# Mutating a minibinder against a bacterial ABM domain protein

An aspartate in a surface loop, just past the end of a helix, was the most distinctive residue of this site, offering a negative charge beside a run of exposed backbone. The target was a bacterial ABM domain-containing protein, and the binder was a helical miniprotein of 89 residues. All structures and outcomes here came from a structural model, so they are plausible forecasts that no experiment has checked.

Target sequence: MTATVLSAEFTALPGNEEQVARMIAELAERVRAEPGNVVFAPYRRVEDPARFVVHEVYRDEAAFQAHIGADYGAAFNAALGPLIVEDGSQLTFLAPV

Starting binder: SLSESSFEELLRSLRREVRRFRRRVRRYIEEGDEEAVREALRELARLYKQMVDRVADDPEQFDELVEAFLRYLDEDEELANLYFRMFAV

At the start, binder helix 2 met that aspartate, target D87, through A45, R46 and K49. Binder helix 3 lay along the target helix running from A74 to P82, and helix 4 reached target E61, Q65 and I68. The binder's terminal V89 sat in a hydrophobic pocket.

Every mutation was made in the binder, and each mutant was compared with the parent sequence, meaning the best design up to that point.

## F84M and M86K

Predicted affinity fell with F84M and M86K. Binder F84 had rested against target A74 and N77, whereas methionine kept only A74. Position 86 merely grazed target S89 and L91, as either methionine or lysine. Binder F87 also lost contact with target D87. Removing the ring at 84 was a plausible cost, though the pair could not be separated.

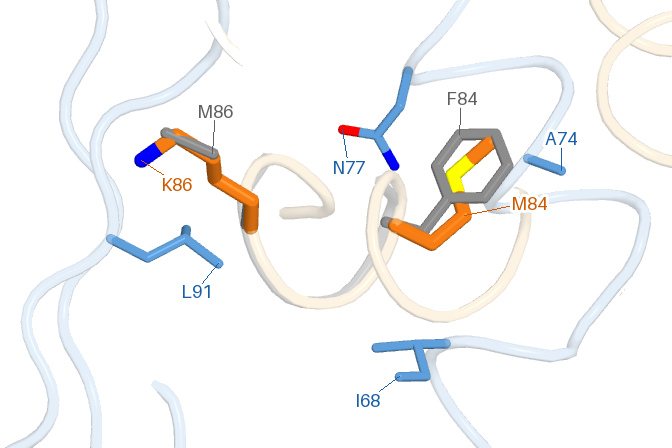
F84M and M86K near target I68, A74, N77 and L91, with old side chains in gray, new ones in orange and target residues in blue. Throughout, dashed lines are the polar contacts of just the one model drawn; the text follows the consensus of the predictions, so the two can differ.

## F69Y and V89F

The F69Y and V89F mutant came out far behind in the prediction. Binder V89 had nestled among target A8, F10, L27, F40, V54 and F76, while its backbone hydrogen-bonded to target H67 and N77. Phenylalanine made none of these interactions, perhaps because it was too bulky for the pocket. Tyrosine at 69 gave up a faint contact with target A78. The binder shifted as well, separating its A45 and R46 from target D87.

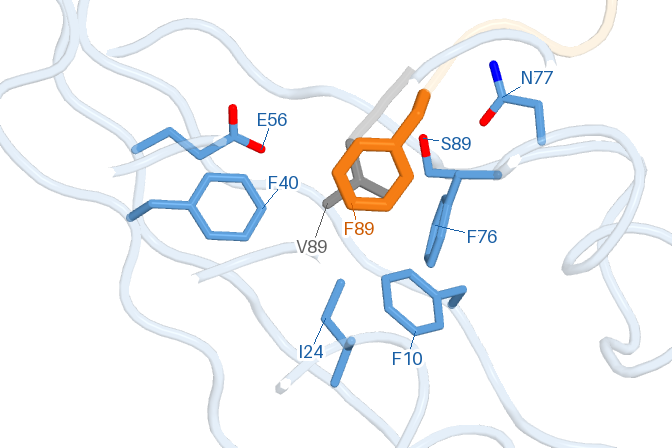
V89F with target F10, I24, F40, E56, F76, N77 and S89.

## Y48M and N81D

The calculation disfavored Y48M with N81D. Binder Y48 had hydrogen-bonded to the backbone of target A78 and leaned on A78 and P82. Methionine, whose side chain cannot donate a hydrogen bond, only brushed P82. Aspartate at 81 lost the asparagine's hydrogen bond to target Q65. Binder K49 gained a salt bridge to target D87, but this apparently did not offset the losses.

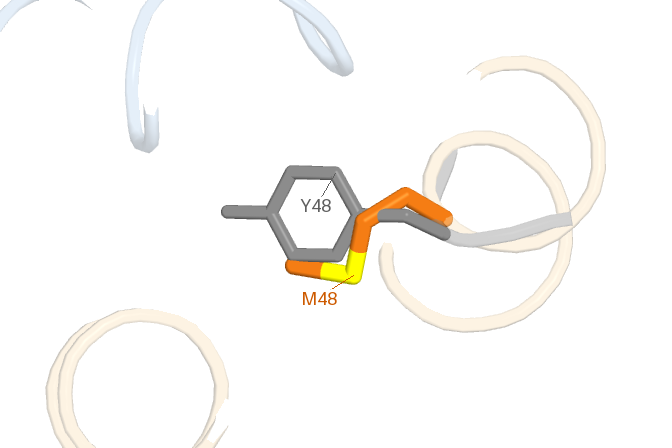
Y48M, with the old binder laid onto the new pose and no target residue close enough to draw.

## K49I

K49I alone made the modelled interaction much weaker. The lysine had hydrogen-bonded to the backbone of target G81, I84, V85 and E86 and lain against D87. Isoleucine retained only nonpolar contact with target G81 and P82. Backbone carbonyls at the end of a helix often lack partners, and a lysine ammonium group can serve several at once, which probably explained its value here.

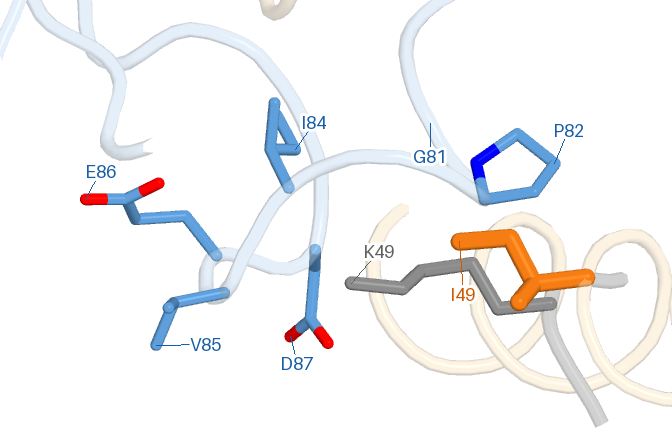
K49I beside target G81, P82, I84, V85, E86 and D87.

## M86F and F87M

With M86F and F87M, predicted affinity fell sharply. Position 86 remained at the fringe, near target S89. Binder F87 had covered target D87 and G88; methionine kept D87 and formed a backbone hydrogen bond with S89, but left G88. Binder K49 also lost its hold on target G81. Glycine leaves the backbone exposed to a flat ring, a fit that methionine may have failed to reproduce.

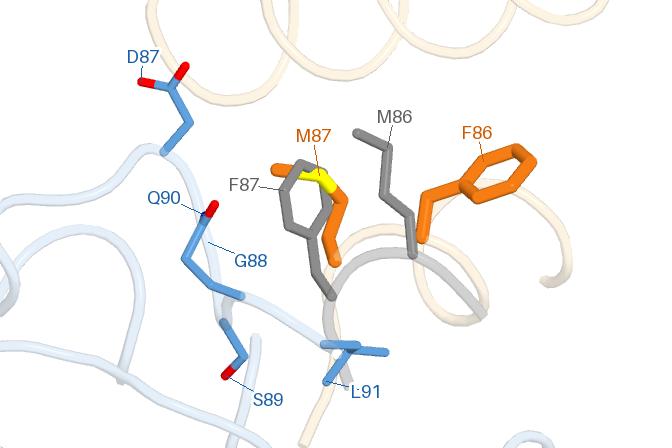
M86F and F87M with target D87, G88, S89, Q90 and L91.

## F87N

F87N was strongly disfavored by the calculation. The small, polar asparagine only skimmed target N77, G88, S89 and L91, where the ring had sat firmly against D87 and G88. Farther away, binder Y48 lost its hydrogen bond to target A78 and its contact with P82. This single mutation suggested that the phenylalanine helped seat the binder beyond its own neighborhood.

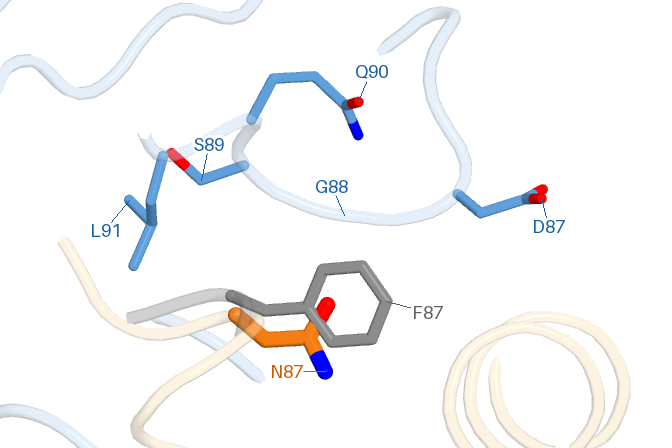
F87N with the target stretch from D87 to L91.

## K49R and F87T

K49R with F87T came out far behind in the prediction. The model could not place this mutant reliably, so no new contacts could be read. Arginine kept the charge at 49 but changed the geometry offered to the target backbone, while threonine removed the ring from target G88. Either could have been responsible.

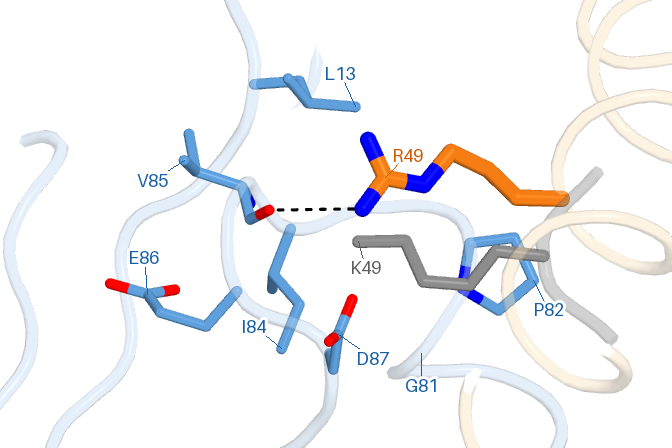
K49R with target L13, G81, P82, I84, V85, E86 and D87.

## K49F and N81D

The modelled interaction became far weaker with K49F and N81D. Again, the binder's placement was too uncertain to interpret. Phenylalanine could not supply the lysine's hydrogen bonds to the target backbone, consistent with K49I, although the aspartate facing target Q65 may have contributed.

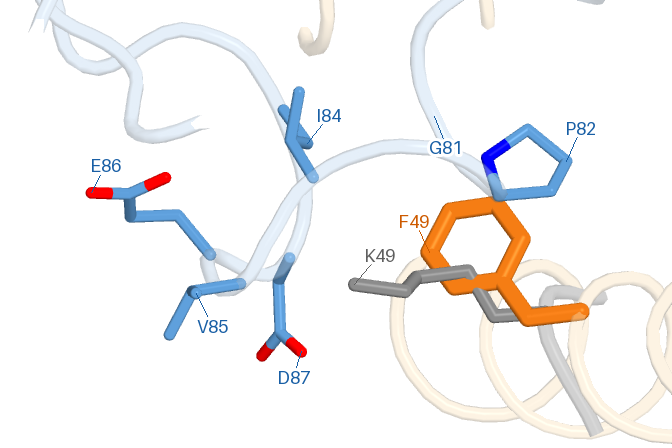
K49F with target G81, P82, I84, V85, E86 and D87.

## F87A and A88L

Predicted affinity dropped steeply for F87A with A88L. Alanine at 87 made only glancing contact with target G88 and S89. Binder A88 had lightly touched target I68, N77 and L91, but leucine found no lasting partner. The binder moved, and its A45 and R46 came away from target D87. The result fitted a need for the ring at 87, without isolating it.

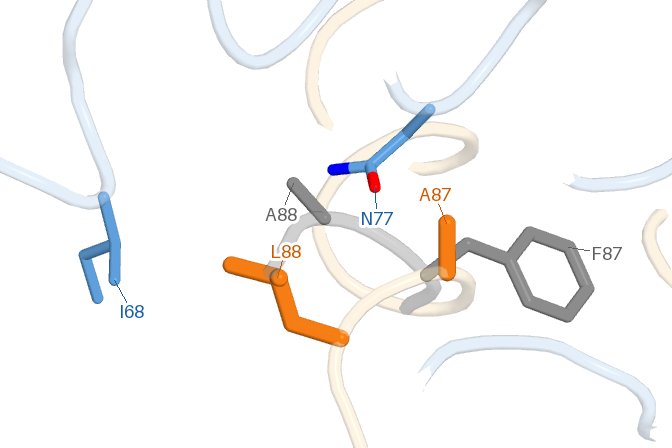
F87A and A88L near target I68 and N77, with the old binder laid onto the new pose.

## R46N

The calculation disfavored R46N. Binder R46 had lain against target D87 and formed a salt bridge with it, and asparagine replaced these with a neutral hydrogen bond. Since no other contact changed, the aspartate appeared to prefer a long, positively charged partner.

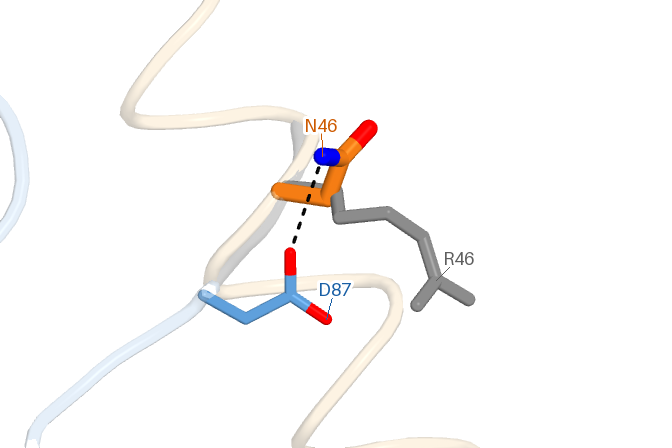
R46N beside target D87.

## F84Y and R85Q

F84Y with R85Q weakened the modelled interaction. Tyrosine, like methionine before it, kept target A74 but lost N77. Glutamine at 85 stayed against target I68 but surrendered the arginine's salt bridge to E61 and its contact with F64. It hydrogen-bonded to target Q65, while binder N81 lost its own bond to that residue, so there was probably little compensation for the missing charge pair.

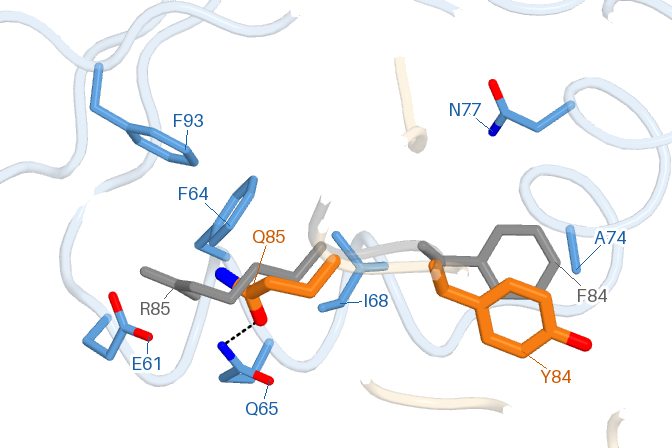
F84Y and R85Q with target E61, F64, Q65, I68, A74, N77 and F93.

## Y48W and D53Q

Predicted affinity rose with Y48W and D53Q. Tryptophan, which has a hydrogen-bond donor in its ring, preserved the bond to the backbone of target A78 and the packing there, though it lost P82. Binder D53 had made no regular contact, and glutamine just reached target P82. Binder F62 gained target A79, but other contacts disappeared, including the bond from binder K49 to target G81.

The contacts did not clearly explain the gain. The larger ring or the removal of a negative charge near an acidic loop may have helped. Both mutations entered the parent sequence.

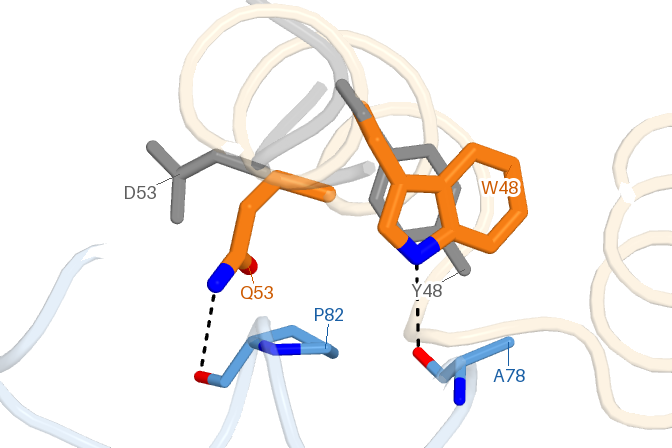
Y48W and D53Q with target A78 and P82.

## R42H and F87Y

The R42H and F87Y mutant came out behind the new parent sequence in the prediction. Histidine at 42, like arginine, barely reached target D87, and tyrosine at 87 rested on target G88 as phenylalanine had. The unchanged contacts left the decline unexplained.

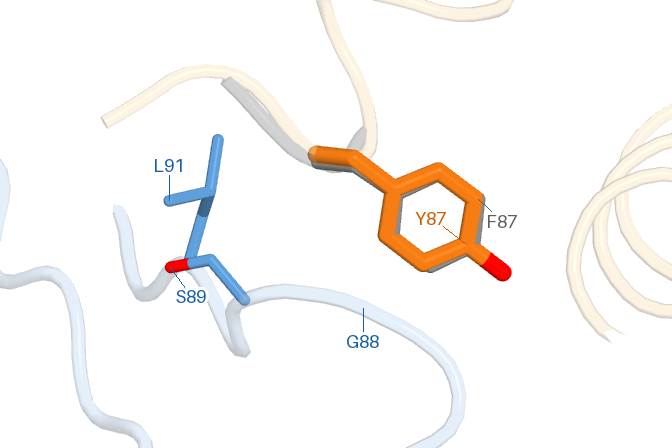
F87Y with target G88, S89 and L91.

## R46E and W48V

R46E with W48V was heavily disfavored by the calculation. Glutamate put a negative charge close to target D87, turning a salt bridge into a likely repulsion. Valine lost both the hydrogen bond and the packing that tryptophan had made with target A78. Binder V52 and Q53 settled against target A78 and P82 respectively, apparently to little benefit. The share of each mutation was unknown.

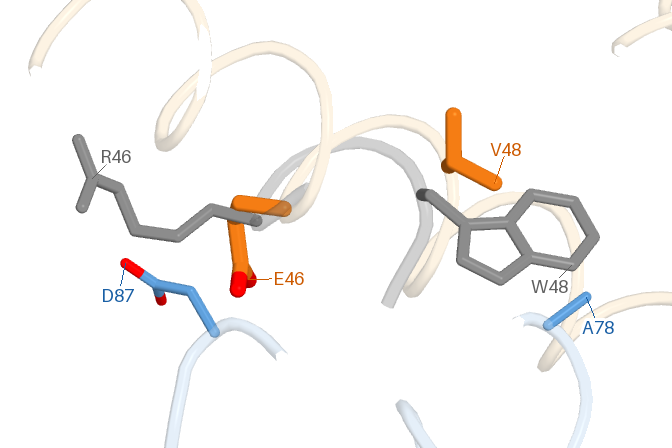
R46E and W48V with target A78 and D87.

## V89Q

V89Q caused a large fall in predicted affinity. Glutamine made no persistent target contact, and the binder adopted a different pose. Burying a polar amide among the phenylalanines and aliphatic residues of the target pocket would be costly. Together with V89F, this suggested that the pocket selected for both small size and nonpolar character.

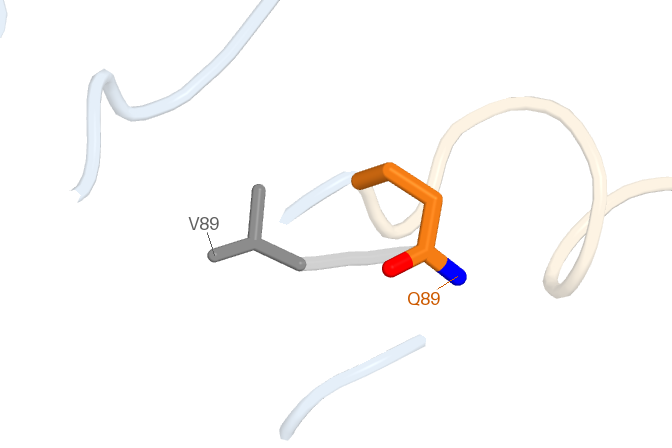
V89Q, with the old binder laid onto the new pose and no target residue near enough to draw.

## F62H and L70Y

The modelled interaction got weaker with F62H and L70Y. Binder F62 had pressed against target A79, which histidine hardly reached. Binder L70 had covered target A74 and A75, and tyrosine kept only A74. Both replacements were more polar, which may have suited this alanine-rich helix face poorly.

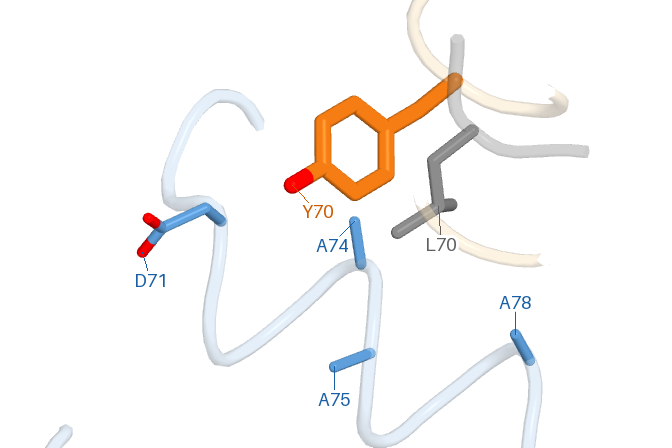
L70Y with target D71, A74, A75 and A78.

## F84T

On its own, F84T came out behind in the prediction. Threonine touched target I68 but abandoned A74 and N77. All three replacements at 84 had now lost target N77, suggesting that phenylalanine had the particular shape needed to span it and A74.

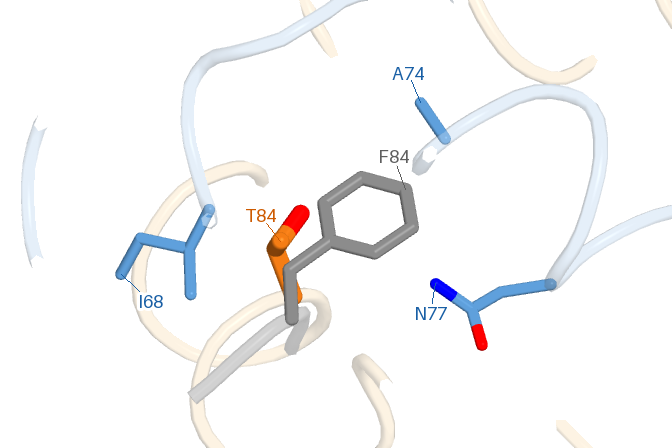
F84T with target I68, A74 and N77.

## V52G

The calculation favored V52G. Valine had rested on target P82, and glycine scarcely touched it, but binder W48 and Q53 now both closed against that proline. Binder K49 gained a salt bridge to target D87 while losing its hydrogen bond to I84. Removing the side chain probably let its neighbors settle closer, even though glycine usually destabilizes a helix. V52G joined the parent sequence.

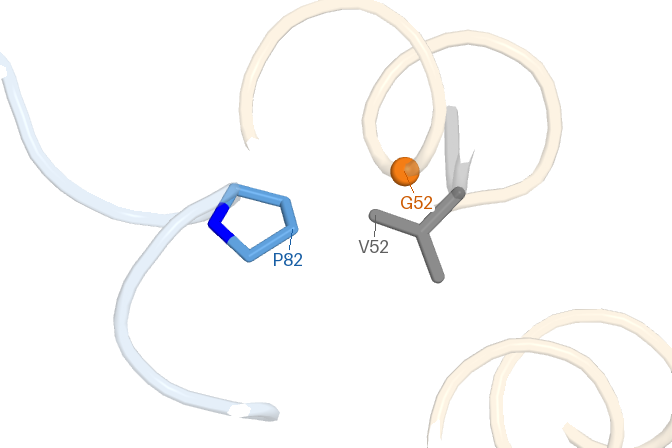
V52G beside target P82.

## F69V and A88L

Predicted affinity fell for F69V with A88L. In this parent sequence, binder F69 lay against target A78, and valine was left with only a faint contact. Leucine at 88 kept the alanine's contact with target I68 and added H67 and G73. The lost ring may have outweighed these additions, or leucine may have crowded the neighboring V89; the pair did not distinguish the two.

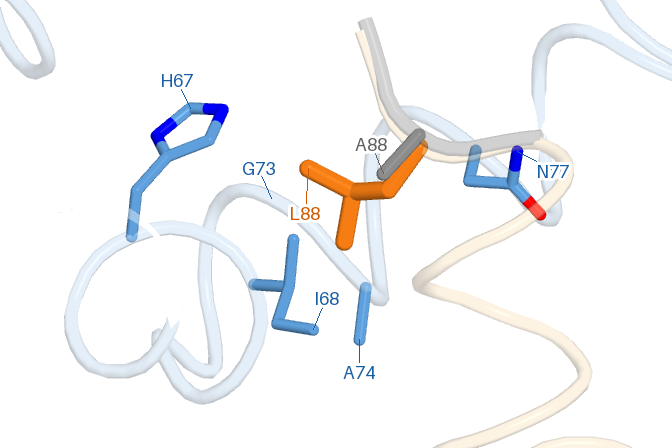
A88L with target H67, I68, G73, A74 and N77.

## The final design

The best design carried Y48W, V52G and D53Q. It came out far ahead of the starting binder in the prediction, and its interface was modelled with confidence. Binder Q53 now hydrogen-bonded to the backbone of target P82.

Final binder: SLSESSFEELLRSLRREVRRFRRRVRRYIEEGDEEAVREALRELARLWKQMGQRVADDPEQFDELVEAFLRYLDEDEELANLYFRMFAV

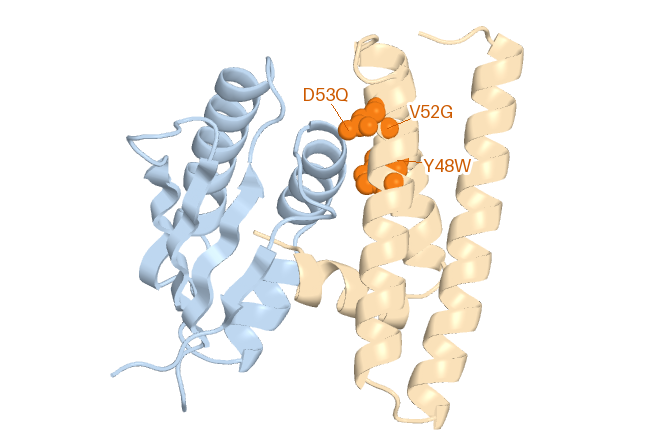
The whole final complex, with the target in pale blue, the binder in pale orange and side chains that differ from the start as orange spheres.

## What this target wanted from a binder

The predictions favored a small hydrophobic residue, valine, at binder position 89, filling the pocket around target F10, F40 and F76. They favored lysine at 49 for the exposed target backbone after P82, arginine at 46 for target D87, and phenylalanine at 87 over target G88. Single mutations supported each of these, as well as phenylalanine at 84 across target A74 and N77.

Near target A78 and P82, the calculation favored room at binder position 52 and an aromatic hydrogen-bond donor at 48, with tryptophan tested only alongside glutamine at 53. Paired mutations gave weaker support for keeping binder F62, F69 and L70 against the target's alanines, N81 against target Q65, and R85 against target E61.

The changes to avoid, according to the predictions, were a bulky or polar residue at 89, loss of the lysine at 49 or the ring at 87, and a neutral or acidic residue at 46 facing the target's aspartate.